# Mutating an antibody Fv against a FixJ family response regulator

The starting design was an antibody Fv that sat across loops and neighbouring helical residues of a FixJ family two-component response regulator from Burkholderiaceae. All structures and binding outcomes here were predicted, not measured.

Target: MVWFTLVVDDDAAVRTAIAGLLNSLGWDVRLFASGSEVLRSNIISDAACLITDVRMPDVTGVELHDRIVRQGNAVPTIFITAFPTPDLRATLKKDGVVAIFEKPVDANELADCIDQILGKP

Starting design: VH: QITLKESGPTLVKPTQTLTLTCTFSGFSLATLSGIASWIRQPPGKALEWLASILVLNYKTNNPSLKSRLTVTKDTSKNQVVLTMTNMDPVDTATYYCARAGNNRYRRWAFDIWGQGTLVTVSS VL: DIQMTQSPSSLSTSVGDRVTITCRASQDIRSYLAWYQQKPGKAPKLLIYAASNLLSGVASRFSGSGSGTDFTFTISSLQPEDVATYFCQQARLVPLTFGQGTKLEIK

Folding the sequences together gives this model.
């Protein structure tokens, strides 16, 4: 059984960069351009962790996380943001949120975080 | 050879706060590979999942009890602690700590259990 | 919350008989189902995870099958040491929920 990570970002370049990093660490990746696509997919309960942008059209990363938690999905969530304000950090101090990274994401910091959460695939 | 042991009071009065400790042996919580859960069983009844603490202090708990439950991890003592406020006689149960597996299909399947501790709540 | 309903609630049968216990989930849990054995005064013992995977060290007479909402636990030939209460548990969504159990006895 293959365990995979979910990556949600409306920016294709960011999705590709993060997927490349995660693949290089040995993780399979499922990519989504929107929070709505993730919610329709029914694969959240299968995922090892979620990496999501904060600002996305339609369903924000925060709203996505809140809906996932309300569904009963206990998936560790990493947020990525261009603007990590103190208000955003306070909003994201909640169950299930394990890290917040500023864009552009430092590859070593993300890799270390994934290793702490999941170990090796 | 991973073993779990629950410790704490066996008798509490209504309205008191219960504090239970689960001590891990043969496994280090410092590496955050440890996933611990608290599960209780009232006499003659089904098991009820209470709370879990996962990687990087990820915590999740039974929504029906959320306001009453706190779970914490002390990696220096290799312990997980459950605090449950406002105890009532209906909370009388055997309280277990348990460990779930560490992959997609074992994450919520509890393969290692402590022996359990009976907590009686009465005047 | 996902309700888990077991059937039967109790069962009395003979050594050597085939035992079948069913478990129904109130919504789709795919294959995220575990089976436990519990003897009086003891902690539960995991037998089966992911509906059909036998845990290492568990006797081969135990098996599980099913997916979605309907699941079956089987003991192919009942042994005296199998007298216990058996529980299913869904492992897909929190709150994690357990069946109320099937008490198995020997005639």
């Amino acid at each position: 059984m293959v365990w995979f990570t979910l990556v949600v970002d409306d920016d294709a370049a960011v999705r590709t960069a993060i997927a490349g990093l995660l693949n290089s660490l040995g993780w399979d990746v499922r990519l989504f351009a929107s929070g709505s696509e993730v919610l329709r997919s029914n694969i959240i309960s299968d995922a090892a962790c979620l990496i999501t942008d904060v600002r996305m059209p339609d369903v924000t990363g925060v709203e996505l996380h809140d809906r996932i938690v309300r569904q009963g999905n206990a998936v560790p969530t990493i947020f990525i943001t261009a603007f990590p304000t103190p208000d955003l950090r306070a909003t994201l101090k909640k169950d299930g949120v394990v890290a917040i990274f500023e864009k552009p994401v430092d590859a070593n910091e993300l890799a270390d975080c994934i290793d702490q959460i999941l170990g090796k695939p | 050879q991973i073993t779990l042991k629950e410790s704490g009071p066996t008798l509490v009065k209504p309205t008191q706060t219960l504090t239970l400790t689960c001590t891990f042996s043969g496994f280090s919580l410092a590496t955050l590979s440890g996933i611990a859960s608290w599960i209780r069983q009232p006499p003659g009844k089904a098991l009820e999942w209470l709370a879990s603490i996962l990687v990087l202090n990820y915590k999740t708990n039974n929504p029906s009890l959320k306001s009453r439950l706190t779970v914490t991890k002390d990696t220096s003592k290799n312990q997980v602690v459950l605090t449950m406020t406002n105890m009532d006689p209906v909370d009388t149960a055997t309280y277990y700590c348990a460990r779930a597996g560490n992959n997609r299909y074992r994450r919520w399947a509890f393969d290692i259990w402590g022996q359990g501790t009976l907590v009686t709540v009465s005047s | 919350d996902i309700q888990m309903t077991q059937s039967p609630s109790s069962l009395s049968t003979s050594v050597g008989d085939r035992v079948t216990i069913t478990c129904r989930a109130s919504q789709d849990i795919r294959s995220y189902l575990a089976w436990y054995q519990q003897k009086p005064g003891k902690a539960p013992k995991l037998l089966i995870y992911a509906a059909s995977n036998l845990l290492s060290g568990v006797a081969s007479r135990f098996s599980g099958s099913g997916s979605g909402t309907d699941f079956t636990f089987t003991i192919s030939s009942l042994q005296p040491e199998d007298v216990a209460t058996y529980f299913c548990q869904q492992a897909r969504l929190v709150p994690l929920t357990f069946g109320q159990g099937t008490k198995l006895e020997i005639k």

Binder residues carry HC (heavy chain) or LC (light chain), and unprefixed residues belong to the target. Numbering is sequential along each chain.

In CDR-H2, HC V55 and HC L56 lay against I117, while HC Y58 covered A74, P76 and G96. CDR-H3 met the target's N-terminus, with HC R104 and HC R107 against W3. The acidic D46 drew in HC R104, LC R30 and LC Y32, and CDR-L3 rested on G72 and N73.

## HC V55P and LC Y32K

HC V55 touched I117, and LC Y32 hydrogen-bonded to D46. Predicted affinity after mutation to proline and lysine, respectively, was sharply reduced. No reliable pose emerged, and the two effects could not be separated here.

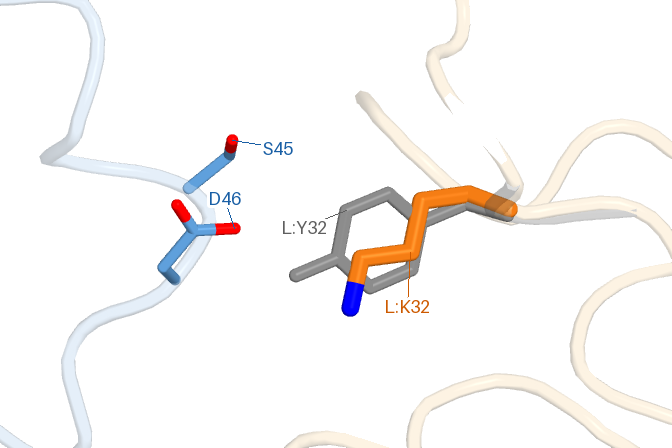
LC Y32K laid onto the parent's pose near S45 and D46, with the old side chain gray, the new orange and target residues blue. In every panel, a dashed line is a polar contact in that particular model; the text follows the consensus of the predictions, so the two can differ.

## HC R107E, LC L93Q and LC V94L

HC R107 lay on W3 and hydrogen-bonded to the A47 backbone. LC L93 covered G72 and N73, and LC V94 paired backbones with G72. In predicted binding, this variant was badly impaired. Its placement was uncertain, and a glutamate near D46 may have contributed.

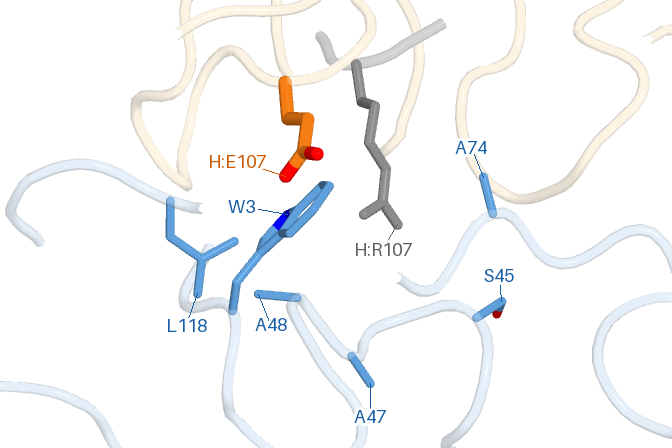
HC R107E with W3, A47 and A48.

## HC V55P

Proline alone replaced the valine against I117. The binder ended up with better predicted binding, and this variant became the parent. Proline kept the contact, while HC R104 lost a hydrogen bond to the V2 backbone. The contacts did not explain the gain, though proline may have stiffened CDR-H2. The result implicated LC Y32K in the earlier loss.

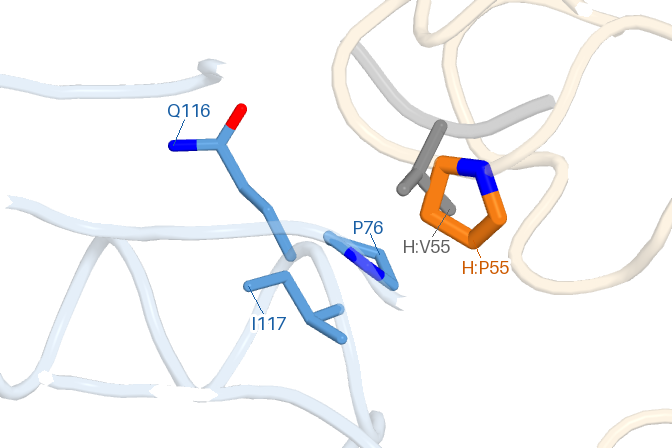
HC V55P with P76, Q116 and I117.

## HC R107F

In this parent, HC R107 touched W3 and A48 and hydrogen-bonded to the A47 and A48 backbones. With phenylalanine there, modelled affinity fell steeply. The ring met M1 instead, and neighbouring contacts with W3 rearranged. Hydrophobic bulk apparently could not replace arginine's hydrogen-bond donors.

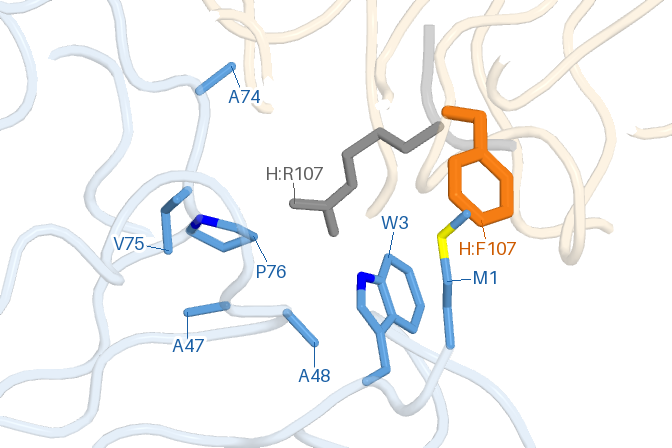
HC R107F with M1, W3, A47 and A48.

## HC L56H and LC R30G

HC L56 nestled against V98, Q116 and I117, while LC R30 bonded to the N42 backbone and salt-bridged D46. The computed verdict on histidine and glycine was greatly reduced binding, without a dependable pose. Polarity in a greasy patch and a missing charge were both plausible causes.

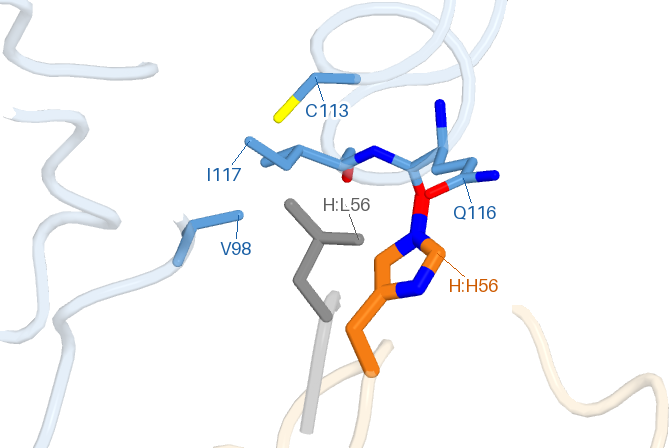
HC L56H with V98, C113, Q116 and I117.

## HC A36V, HC Y58F and HC R106Q

Of these positions, only HC Y58 steadily touched the target, spanning A74 to P76, D95 and G96. Predicted affinity after the mutations was reduced. Phenylalanine kept most of that footprint, trading D95 for V98, and HC R107 lost its bond to A48. The other new side chains made no steady contact, but could have acted indirectly.

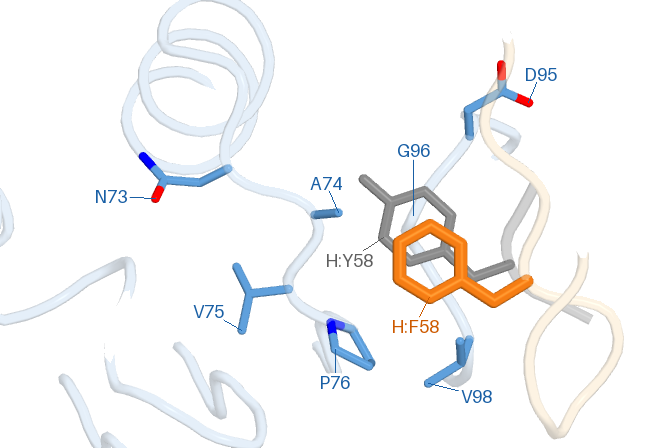
HC Y58F with A74, P76, D95, G96 and V98.

## HC Y58Q, LC R30Q and LC L93P

These mutations replaced the ring on P76, an arginine paired with D46 and the leucine over G72 and N73. Binding-wise, the variant was predicted to be severely impaired. It found no convincing pose, perhaps because separate parts of the interface were disturbed at once.

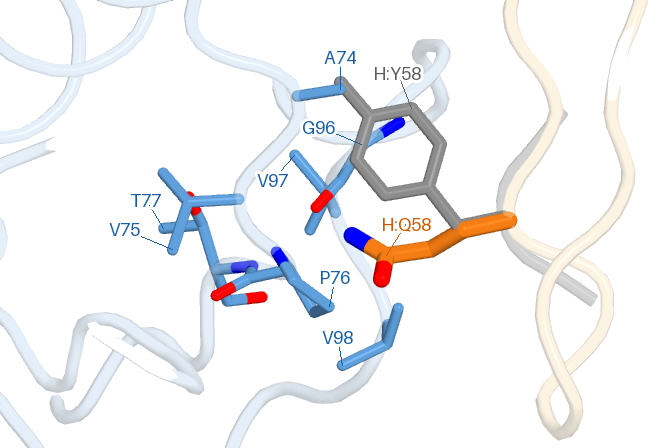
HC Y58Q laid onto the parent's pose near A74, P76 and G96.

## HC L54F and HC R104S

HC L54 grazed A74, and HC R104 lay on M1 and W3, near the like charge of the target's own R30. With phenylalanine and serine, the binder ended up far worse in modelled binding. The ring only brushed A74 and P76, serine kept just W3, and LC Y32 lost its packing against D46 while gaining M1. Losing arginine's reach may have outweighed any relief of repulsion, though the added ring could also have hurt.

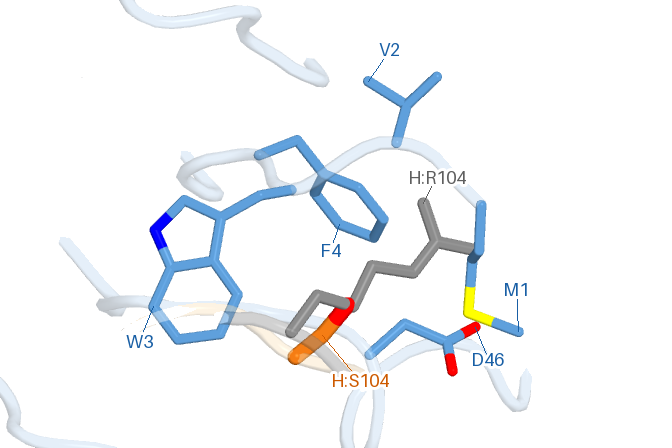
HC R104S with M1, W3 and D46.

## HC Y58L

Leucine alone replaced the tyrosine spanning A74 to P76, D95 and G96. Expected affinity dropped sharply, and no trustworthy pose remained. This surface probably suited a flat ring better than a branched aliphatic group.

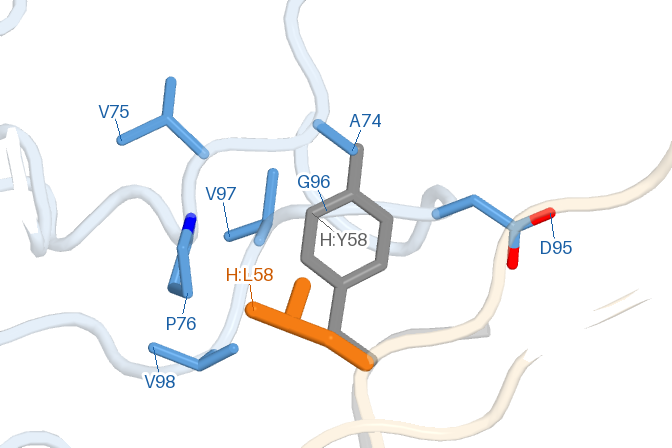
HC Y58L superposed on the parent's pose near A74, P76 and G96.

## HC K59R and LC R30L

HC K59 skimmed D95, whereas LC R30 held N42 and D46. The predicted verdict on arginine and leucine was much weaker binding, with no settled pose. Removing the salt bridge seemed likelier to matter than the conservative heavy-chain swap, but neither was isolated.

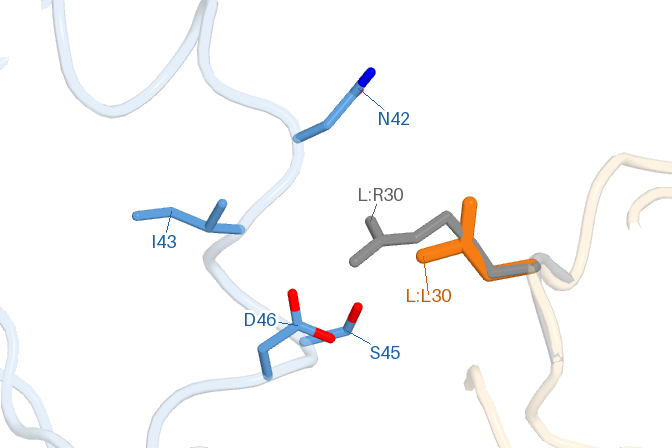
LC R30L laid onto the parent's pose near N42 and D46.

## HC R107M and HC W108V

HC R107 engaged W3, A47 and A48, and HC W108 leaned on A74. Computed affinity after both mutations was greatly reduced. Methionine only grazed M1, valine made no steady contact, and the pose shifted. HC L56 left V98, and HC Y58 exchanged its D95 contact for a bond to the V75 backbone. The original pair probably helped seat the Fv.

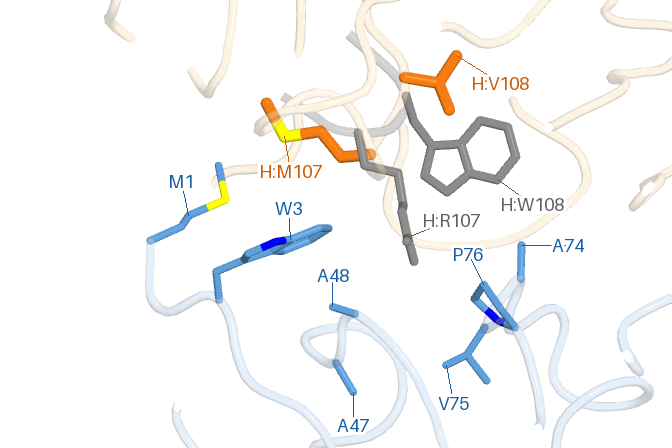
HC R107M and HC W108V with M1, W3, A48 and A74.

## HC Y58F and LC Y32K

The heavy-chain tyrosine covered the P76 patch, and the light-chain one pressed against and hydrogen-bonded to D46. In predicted binding, the variant replacing both was heavily impaired. It could not be placed reliably. HC Y58F had kept a pose before, so suspicion again fell on lysine, whose charge apparently could not substitute for tyrosine's shape.

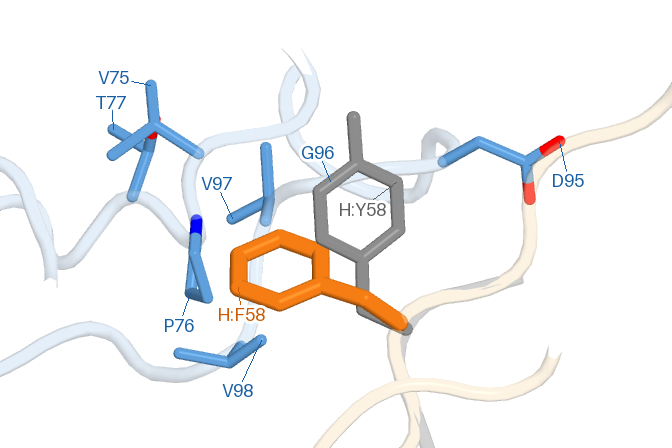
HC Y58F superposed on the parent's pose near P76, G96 and V98.

## HC R107N

Asparagine replaced the arginine that reached W3, A47 and A48. The binder ended up with weaker predicted binding. Only a glancing contact with W3 remained, suggesting that a polar group also needed length to reach the target backbone.

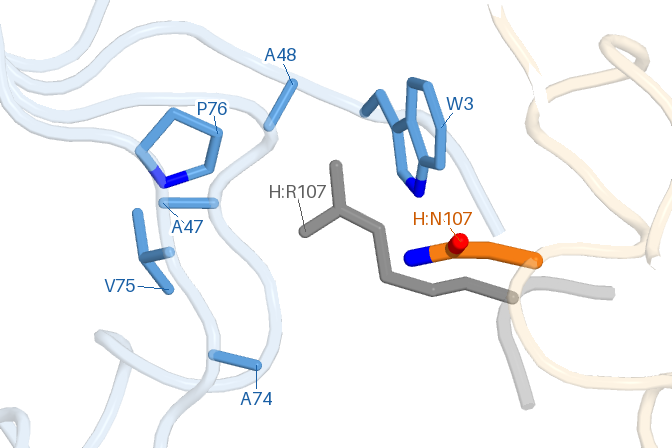
HC R107N with W3, A47 and A48.

## HC Y58H, HC T60V and HC N61H

HC Y58 lay across the P76 patch, HC T60 brushed A74, and HC N61 had no steady partner. With these mutations, modelled affinity climbed, and the variant became the parent.

HC H58 kept a ring against P76 and G96 and reached V98, HC V60 settled on A74, and HC H61 hydrogen-bonded to D95 through backbone and side chain. HC K59 also paired backbones with G96, HC K66 salt-bridged D95, and HC R107 reached P76. The closer hold on the D95 loop probably helped, although no single mutation could be credited.

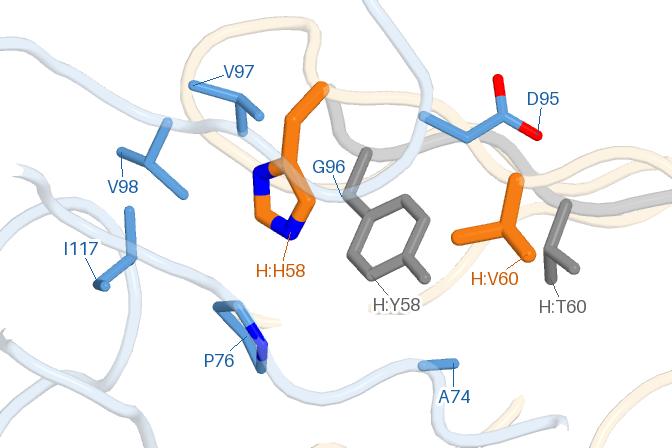
HC Y58H and HC T60V with A74, P76, D95 and G96.

## HC L56I and LC R30L

HC L56 now touched V98, C113, Q116 and I117, and LC R30 still held N42 and D46. The computed verdict on isoleucine and leucine was greatly reduced binding. Isoleucine missed C113, leucine merely skimmed S45 and D46, and the backbone bonds from HC K59 and HC H61 disappeared. HC R104 picked up a salt bridge to D46, apparently without making up for those losses.

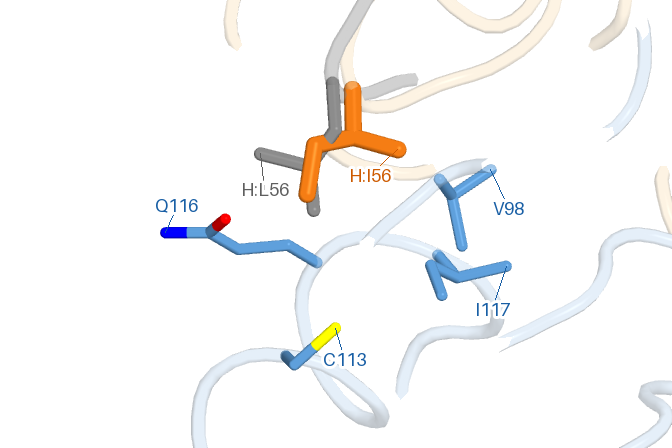
HC L56I with V98, C113, Q116 and I117.

## HC P55S, HC L56E and HC R107L

HC P55 and HC L56 shared I117, while HC R107 touched W3 and P76 and bonded to A47 and A48. Binding-wise, this variant was predicted to be severely impaired, and its pose was unresolved. A carboxylate in the hydrophobic patch, a looser loop and lost hydrogen bonds could each have contributed.

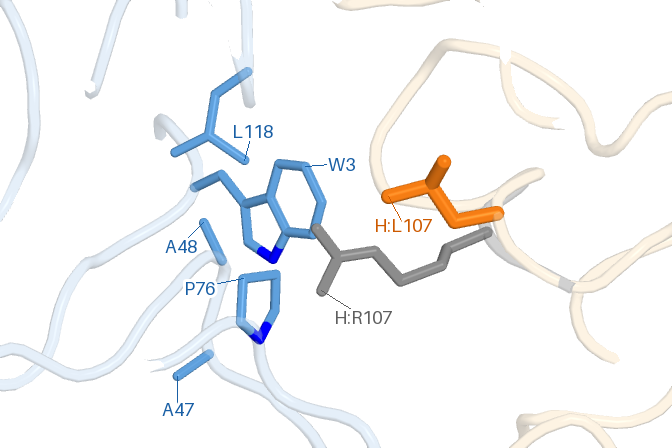
HC R107L laid onto the parent's pose near W3, A47 and A48.

## HC H58Y and HC A109V

HC H58 rested on P76, G96 and V98, and HC A109 had no steady contact. With tyrosine restored and valine added, the binder ended up with better predicted binding, and both were kept. Tyrosine retained those contacts and added A74, including a hydrogen bond to its backbone. HC R104 salt-bridged D46, HC P55 moved from I117 to Q116, and HC V60 lost its A74 packing. The longer, hydroxyl-bearing side chain plausibly helped, though HC V109, without steady target contact, may have shaped CDR-H3.

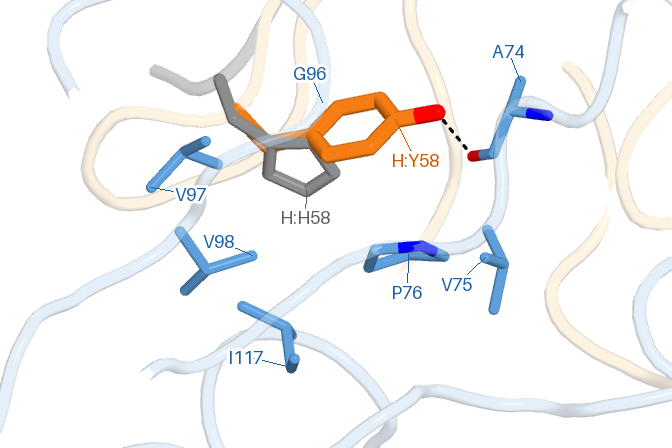
HC H58Y with A74, P76, G96 and V98.

## The final design: HC V55P, HC T60V, HC N61H and HC A109V

That last variant was the best overall, with predicted binding far better than the start.

Final design: VH: QITLKESGPTLVKPTQTLTLTCTFSGFSLATLSGIASWIRQPPGKALEWLASILPLNYKVHNPSLKSRLTVTKDTSKNQVVLTMTNMDPVDTATYYCARAGNNRYRRWVFDIWGQGTLVTVSS VL: DIQMTQSPSSLSTSVGDRVTITCRASQDIRSYLAWYQQKPGKAPKLLIYAASNLLSGVASRFSGSGSGTDFTFTISSLQPEDVATYFCQQARLVPLTFGQGTKLEIK

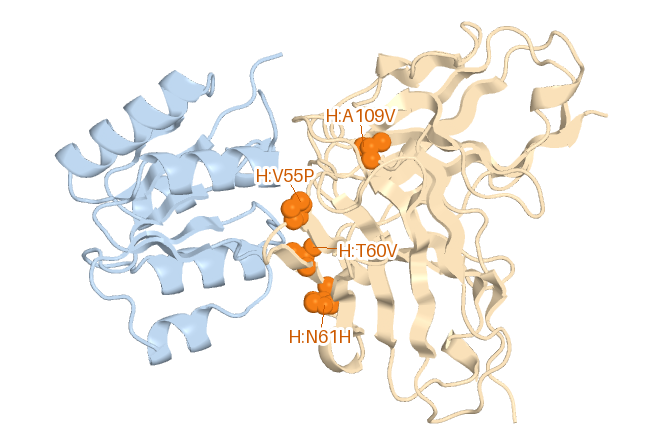
The whole final complex, with the target pale blue, the binder pale orange and side chains differing from the start as orange spheres.

The predictions favored a CDR-H2 that combined packing with polar contacts: proline at HC 55, leucine at HC 56 against V98 and I117, and an aromatic ring at HC 58 over P76, with tyrosine in the best design. Beside these, HC K59 paired backbones with G96, while HC H61 and HC K66 engaged D95.

They also favored arginine at HC 107, long enough to lie along W3 and donate hydrogen bonds to the backbone around A48. D46 was best served by arginines at HC 104 and LC 30 together with tyrosine at LC 32, while HC W108, LC L93 and LC V94 covered G72 to A74.

The clearest things to avoid were replacing HC R107 and putting leucine at HC 58. Combined mutations also argued, less directly, against lysine at LC 32, loss of LC R30 or HC R104, and polar or charged side chains at HC 56.